# An antibody Fv against a MoaD/ThiS family protein

The surface this antibody covers, on a MoaD/ThiS family protein from Geobacteraceae, is a largely hydrophobic patch of strands and loops that runs into the C-terminal tail. All structures and binding effects described here come from computation, and none should be taken as a laboratory result.

Target sequence: MAVGNSNMQITVKLYGSLCIGRFNSALCEYPDHCTVLTIVKSLGIPSEYLIRLRNGSHVQFDEVVQDGDTISLLPMLDGG

Starting design: VH: QVQLVQSGAEVKKPGSSVKVSCKASGGSFRNYGISWVRQAPGQGLEWMGGIVPLIGRTNYAQKFQGRVTITADESTSTAYMELSSLRSEDTAVYYCARINFYSEGLYALDVWGQGTMVTVSS VL: QSVLTQPPSVSGAPGQRVTISCTGGNSNIDFDLGVHWYQQLPGAAPKLLIYGNSNRPSGVPDRFSGSQSGTSASLAITGLQADDEADYYCQSVDSITIGIFFGGGTQLTVL

Modelled complex:
Amino acid sequence: MAVGNSNMQITVKLYGSLCIGRFNSALCEYPDHCTVLTIVKSLGIPSEYLIRLRNGSHVQFDEVVQDGDTISLLPMLDGG
Amino acid sequence: QVQLVQSGAEVKKPGSSVKVSCKASGGSFRNYGISWVRQAPGQGLEWMGGIVPLIGRTNYAQKFQGRVTITADESTSTAYMELSSLRSEDTAVYYCARINFYSEGLYALDVWGQGTMVTVSS
Amino acid sequence: QSVLTQPPSVSGAPGQRVTISCTGGNSNIDFDLGVHWYQQLPGAAPKLLIYGNSNRPSGVPDRFSGSQSGTSASLAITGLQADDEADYYCQSVDSITIGIFFGGGTQLTVL
């Protein structure tokens, strides 16, 4: 985890097959000014066709997250 | 405006298969999903599964796993649902509907086909 | 039994307000992703009525409204009209399978 500024606490929710080998919901720490892409990369989740929600609203990968946010990552369609 | 037009009614014998088509016109077929939902006479809505044509992935409801196959042909903007080993309990109206991934209605079925009646009788 | 529970029927007189509840009984159902509502008029395909708990598609009058709190969602219909006589379904998603679930449906009768 990067060091330099105070850390934020972010609730990360993973849906469908994304939670396998990871978690369903967890409180995670990230550096200030991190983006949704930072979170996605930290989890080793492929970015192609990934649905991204910040506090229930669809956001782009470059969205800067805020302390106390919930970031939800979902597949368009699971398994098949 | 996207419209979904389904194939016509079918009468089938038990043990056979049915393949229902769902043609999309006037919109983004590739970037949305197509879902299949059935409704037996006098009953509620029952989700069967869906496909995202862009990535070619399917998701089937557990109840239908092994009997249902959902496919799409991007060149004709048409999705298909095939249900095998038909039983009298499969008598229902079968709907296709578009799955939204790109608005505040995530996983909503925002456009519906007119429905296809499938009757299974001996 | 349906994972999403709705009353089987509700009724009201013209001009009145009715509500239809939708309650999740399974921890895998995540109403924070949004609850969607469908109207099915007699002999017709379902039509999206409310999406994301409270949003109305174009053409749906504002006397239809939706709300959500915790594991419960509600559809409210005010100024009830004869044309509102229909079946109403809520919909959500299983967080593990990404499978779509419908409530059992509510038959609205306008007296």

H: and L: mark the antibody's heavy and light chains, each numbered sequentially, and unprefixed residues belong to the target. Initially, CDR-H2 lies against Tyr49, Met76 and Leu77, while CDR-H3 covers Ile51, Leu74 and Met76. CDR-L1 and CDR-L3 gather around Tyr15, with Lys13 and Gly16 nearby. Each candidate is made from the incumbent, the best design so far, and compared with it.

## The CDR-H2 and CDR-L3 edges

Is binding impaired by H:I55N?

Prediction: No, it is preserved. H:Ile55 in CDR-H2 rests against Tyr49, and asparagine does the same. A smaller, polar side chain serves about as well, suggesting that this contact does not need a strongly hydrophobic partner. The starting design remains the incumbent.

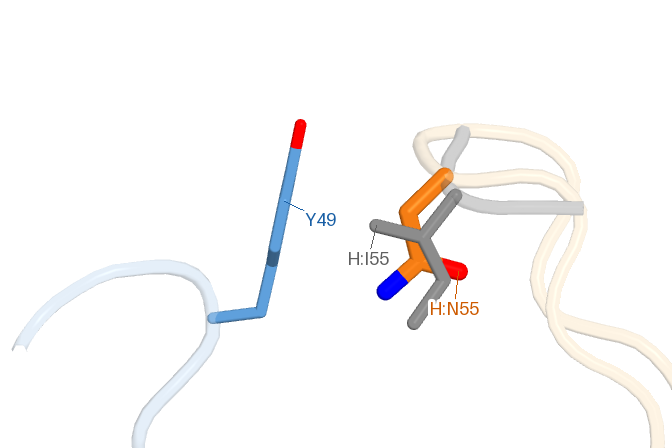
H:I55N beside Tyr49, with the old side chain in gray, the new one in orange and target residues in blue. Each close-up shows one of several predicted models, with close polar atoms joined by dashes; the text counts only contacts that most of the models share.

What does L:S95G do to complex formation?

Prediction: It leaves it essentially unaffected. L:Ser95 in CDR-L3 touches Tyr15 and forms a backbone-to-backbone hydrogen bond with Gly16. Glycine gives up the Tyr15 contact but keeps the bond, which needs no side chain, and H:Asn59 gains contact with Asp78. The substitution is not kept.

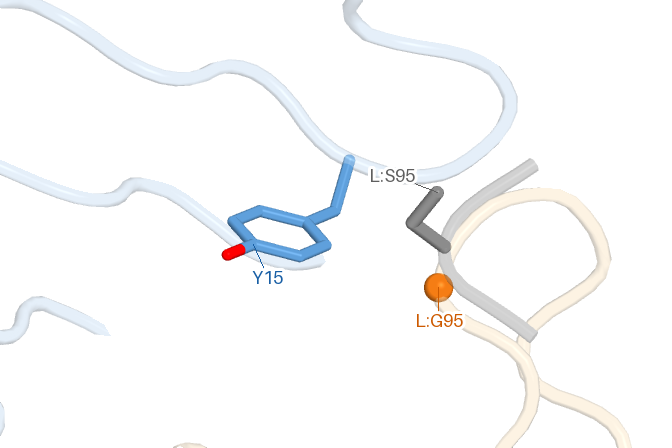
L:S95G next to Tyr15.

If the H:T58N candidate were built, would it beat the incumbent?

Prediction: Probably not; they would be even. H:Thr58 in CDR-H2 only grazes Asp78, Gly79 and Gly80 in the tail. Asparagine brushes these and Leu77, so one marginal polar residue replaces another. The incumbent stays.

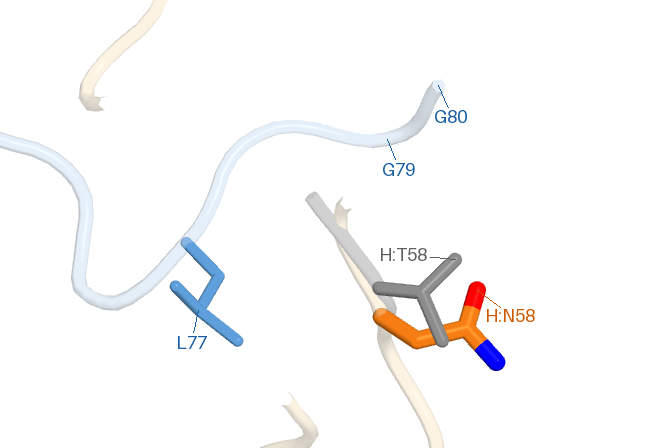
H:T58N near Leu77, Gly79 and Gly80.

## The hydrophobic patch and its rim

Is binding impaired by H:I55D, L:L33F and L:I96T together?

Prediction: Yes, severely. In the incumbent, H:Ile55 meets Tyr49, L:Leu33 in CDR-L1 lies against Tyr15 and Leu74, and L:Ile96 in CDR-L3 skims Gly16 and its surroundings. The candidate cannot be placed reliably on the target and is dropped. Added charge, added bulk or lost hydrophobic surface could each be responsible.

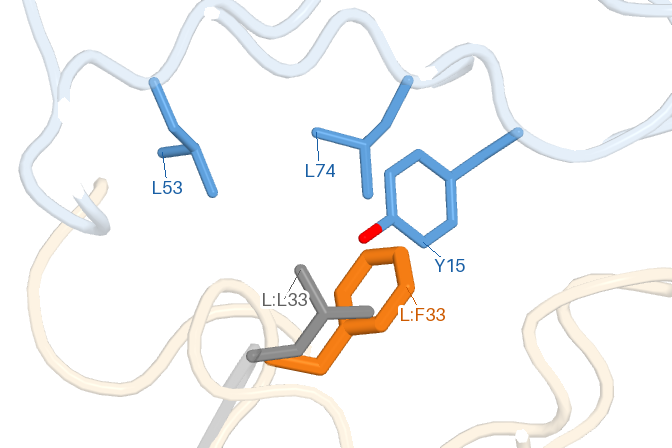
L:L33F, laid onto the incumbent's pose, with Tyr15, Leu53 and Leu74.

How does complex formation respond to H:L106W?

Prediction: It is strongly disfavoured. H:Leu106 in CDR-H3 nestles against the strand residues Ile51 and Leu74. With tryptophan, no dependable binding arrangement emerges. Both side chains are hydrophobic, so the likely problem is that the large, rigid indole does not fit. Leucine stays.

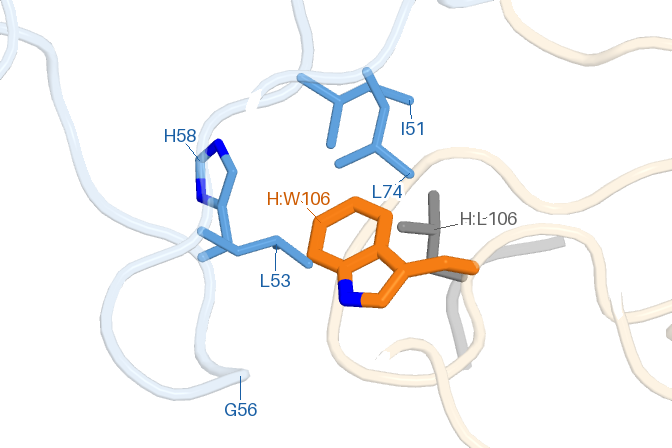
H:L106W with Ile51, Leu53, Gly56, His58 and Leu74.

Would a candidate carrying H:V52M, H:N59K and L:D30G outdo the incumbent?

Prediction: Probably not; it would fall far short. In CDR-H2, H:Val52 contacts Met76 and Leu77, and H:Asn59 contacts Leu77. L:Asp30 in CDR-L1 makes a salt bridge with Lys13 and both touches and hydrogen-bonds to Tyr15. Glycine can supply neither polar interaction, but the longer heavy-chain residues may also crowd the tail. The candidate's placement is too uncertain to tell, and it is discarded.

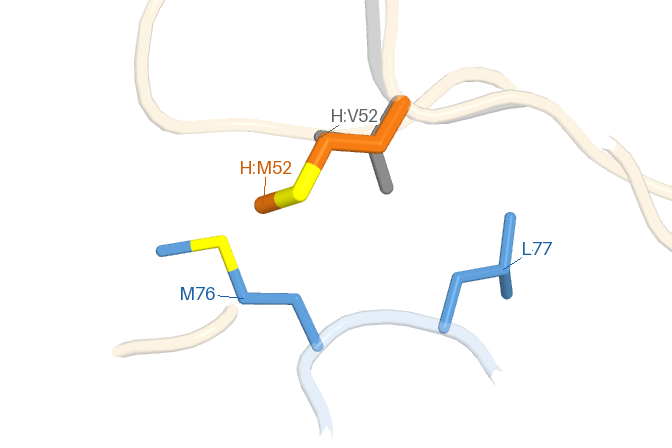
H:V52M, laid onto the incumbent's pose, with Met76 and Leu77.

Is binding impaired by H:L106V?

Prediction: Not at all; it is enhanced. Valine keeps leucine's contact with Ile51 and trades Leu74 for Leu53, while H:Glu104 gains a hydrogen bond to Ser57. Taken with the tryptophan result, this suggests that a compact hydrophobic side chain lets CDR-H3 settle better against the strands. This candidate becomes the incumbent.

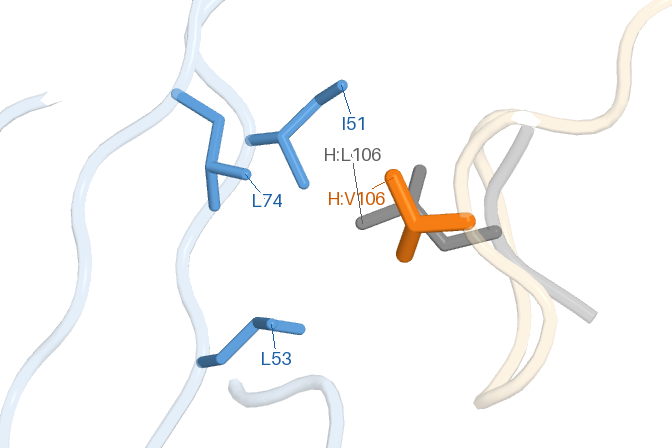
H:L106V among Ile51, Leu53 and Leu74.

What happens to complex formation with H:V106L, L:D30E and L:I98L?

Prediction: It is disfavoured. Restoring leucine swaps Leu53 back for Leu74, and the H:Glu104 bond to Ser57 disappears. L:Glu30 retains aspartate's charge but has no stable hold on Lys13 or Tyr15, perhaps because it is too long. In CDR-L3, L:Leu98 keeps isoleucine's contacts with Tyr15, Gly16 and Pro75 but loses Asp78. The reversion undoes a known predicted gain, so the light-chain substitutions' share is unclear. None is kept.

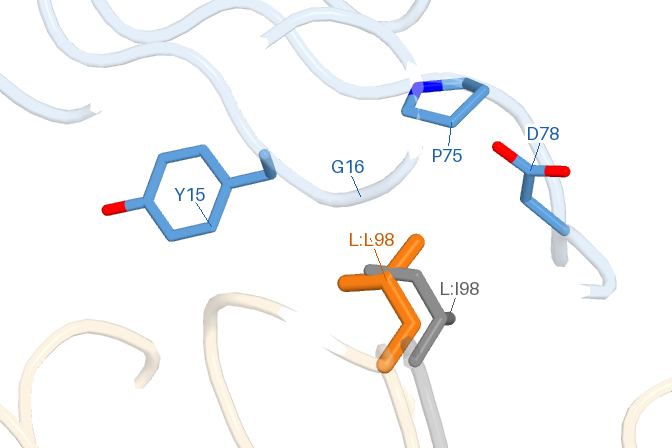
L:I98L with Tyr15, Gly16, Pro75 and Asp78.

## The CDR-L3 and CDR-H3 contacts

Would L:S95G, now alongside H:Val106, beat the incumbent?

Prediction: Probably not; the two would be level. Again the Tyr15 contact goes and the Gly16 bond survives. Elsewhere, H:Arg57 touches Leu77 and bonds to its backbone, and the H:Gly105 backbone bonds to His58. However, H:Val106 leaves Ile51 and H:Tyr107 leaves Leu74. Gains and losses appear to cancel, and the incumbent stands.

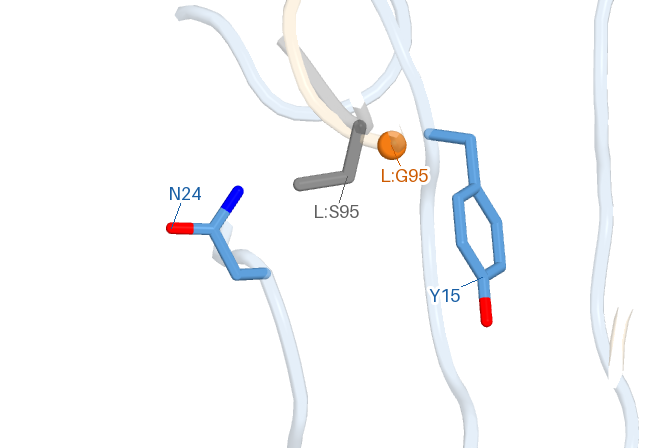
L:S95G with Tyr15 and Asn24.

Is binding impaired by combining H:I55H, H:Y107W and L:S95Q?

Prediction: Yes, it is. H:His55 holds Tyr49 and adds a hydrogen bond to the Met76 backbone, and L:Gln95 preserves serine's contacts. In CDR-H3, H:Tyr107 had touched Leu74 and hydrogen-bonded to the Pro75 backbone; tryptophan meets Ile51 and Leu77 instead, and H:Val106 loses Ile51. That rearrangement is a plausible cause, though no substitution is isolated. The candidate is set aside.

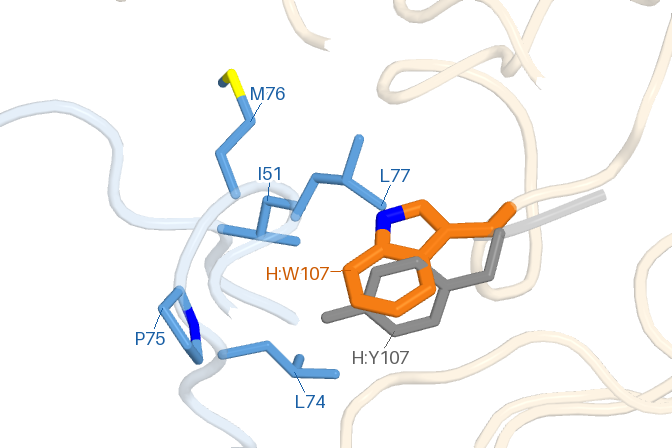
H:Y107W with Ile51, Leu74, Pro75, Met76 and Leu77.

How do H:G50N, L:L33A and L:S95R affect complex formation?

Prediction: It is heavily disfavoured. No trustworthy complex is obtained, so explanations are tentative. H:Gly50 in CDR-H2 lies just within reach of Leu77, where a side chain may not fit. Alanine shortens L:Leu33, which spans Tyr15 and Leu74, and arginine brings bulk and positive charge to the site beside Tyr15 and Gly16. The incumbent is unchanged.

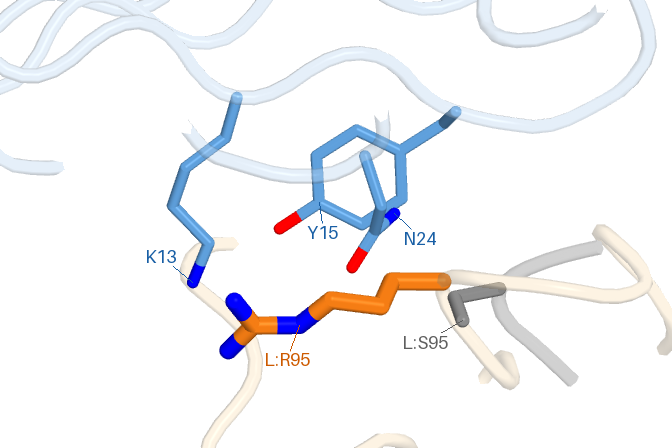
L:S95R, laid onto the incumbent's pose, with Lys13, Tyr15 and Asn24.

If H:F101H, H:Y107F and L:I96L were built together, would they beat the incumbent?

Prediction: Probably not; they would fall short. H:Phe101 in CDR-H3 covers Ile51 and Met76, whereas the more polar histidine reaches only Ile51. H:Phe107, lacking tyrosine's hydroxyl, loses the Pro75 bond and shifts from Leu74 to Ile51. L:Leu96 remains peripheral, grazing only Gly16. The CDR-H3 losses look the likeliest cause, but cannot be separated. None carries forward.

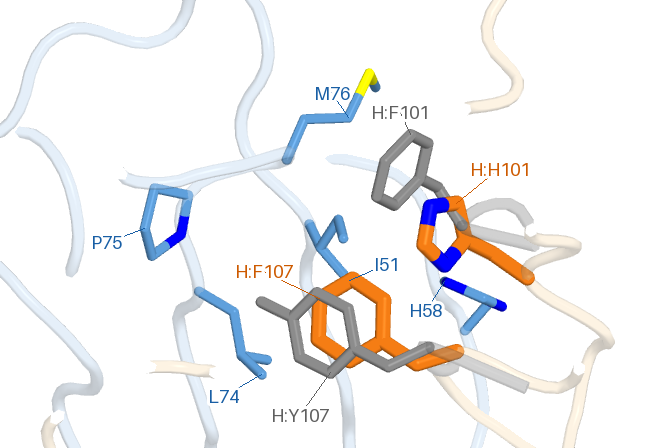
H:Y107F and H:F101H with Ile51, His58, Leu74, Pro75 and Met76.

## Around the tail, Tyr15 and the base of CDR-H3

Is binding impaired by H:I55N, H:N100D and L:S95G together?

Prediction: No, it is enhanced. H:Asn55 maintains the Tyr49 contact, and L:Gly95 keeps the Gly16 bond while releasing Tyr15. Position H:100 in CDR-H3 has no lasting target contact as either asparagine or aspartate. The gains appear at the tail: H:Arg57 forms a salt bridge with Asp78, H:Asn59 bonds to the Leu77 backbone, and H:Ile99 meets Leu77, although H:Glu104 loses Ser57.

H:I55N and L:S95G were each neutral alone, but H:N100D is never tested singly, so the benefit could come from it or from the combination. All three enter the new incumbent.

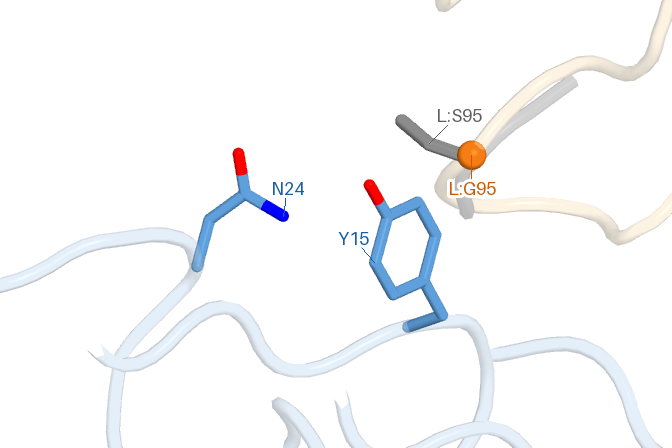
L:S95G, as part of this combination, with Tyr15 and Asn24.

What does L:L33F alone do to complex formation?

Prediction: It is strongly disfavoured. Phenylalanine still touches Tyr15 and Leu74, and new contacts appear: L:Asp32 with Lys13, H:Tyr102 with Met76 and H:Asn59 with Asp78. Yet the H:Asn59 bond to Leu77, the H:Ile99 contact with Leu77 and a backbone bond between L:Ile96 and Gly80 all vanish. The larger ring may shift the fit enough to loosen the tail, though the contacts only partly explain so large a drop. Leucine is retained.

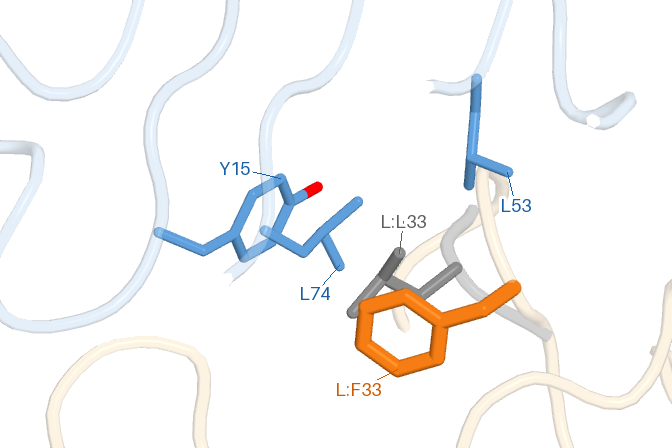
L:L33F with Tyr15, Leu53 and Leu74.

Would an H:A108G candidate beat the incumbent?

Prediction: Probably not; it would trail. Neither residue at this CDR-H3 position steadily touches the target. L:Asp32 gains a salt bridge with Lys13, while L:Ile96 loses its backbone bond to Gly80. Glycine may make the loop too flexible, but the contacts do not settle this. Alanine stays.

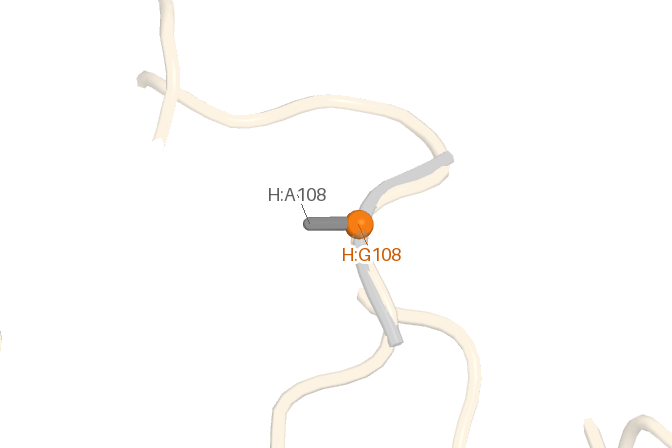
H:A108G, with no target residue close enough to be drawn.

## What this target wants

The best design carries H:I55N, H:N100D, H:L106V and L:S95G. It is predicted to bind far better than the starting design, with moderate confidence in the modelled interface.

Final design: VH: QVQLVQSGAEVKKPGSSVKVSCKASGGSFRNYGISWVRQAPGQGLEWMGGIVPLNGRTNYAQKFQGRVTITADESTSTAYMELSSLRSEDTAVYYCARIDFYSEGVYALDVWGQGTMVTVSS VL: QSVLTQPPSVSGAPGQRVTISCTGGNSNIDFDLGVHWYQQLPGAAPKLLIYGNSNRPSGVPDRFSGSQSGTSASLAITGLQADDEADYYCQSVDGITIGIFFGGGTQLTVL

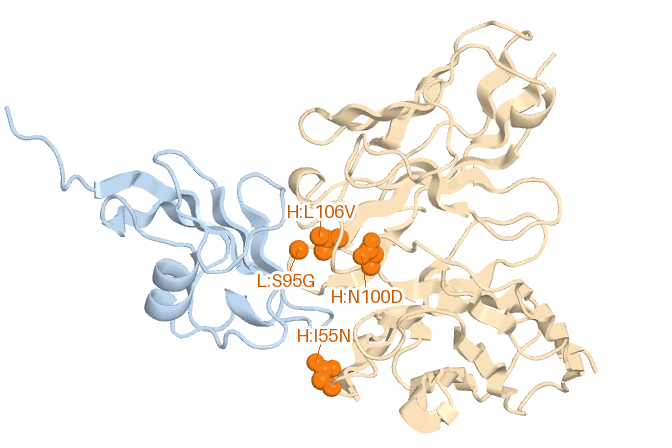
The final complex, with the target in pale blue, the binder in pale orange and side chains that differ from the start as orange spheres.

The predictions favour closely fitted hydrophobic side chains over the strands: a compact valine at H:106 against Ile51, and leucine at L:33 against Tyr15 and Leu74. They also support keeping H:Phe101 over Ile51 and Met76, H:Tyr107 for its bond to Pro75, and the short acidic L:Asp30 at Lys13 and Tyr15, although these were changed only in combinations.

Along the tail, the favoured design surrounds Leu77 with H:Val52, H:Ile99 and L:Ile98, and adds polar links from H:Arg57 to Asp78, H:Asn59 to Leu77 and L:Ile96 to Gly80. The edges are more forgiving, accepting asparagine at H:55 or H:58 and glycine at L:95.

The clearest things to avoid, by these predictions, are tryptophan at H:106, phenylalanine at L:33 and glycine at H:108, which appears to matter even without touching the target.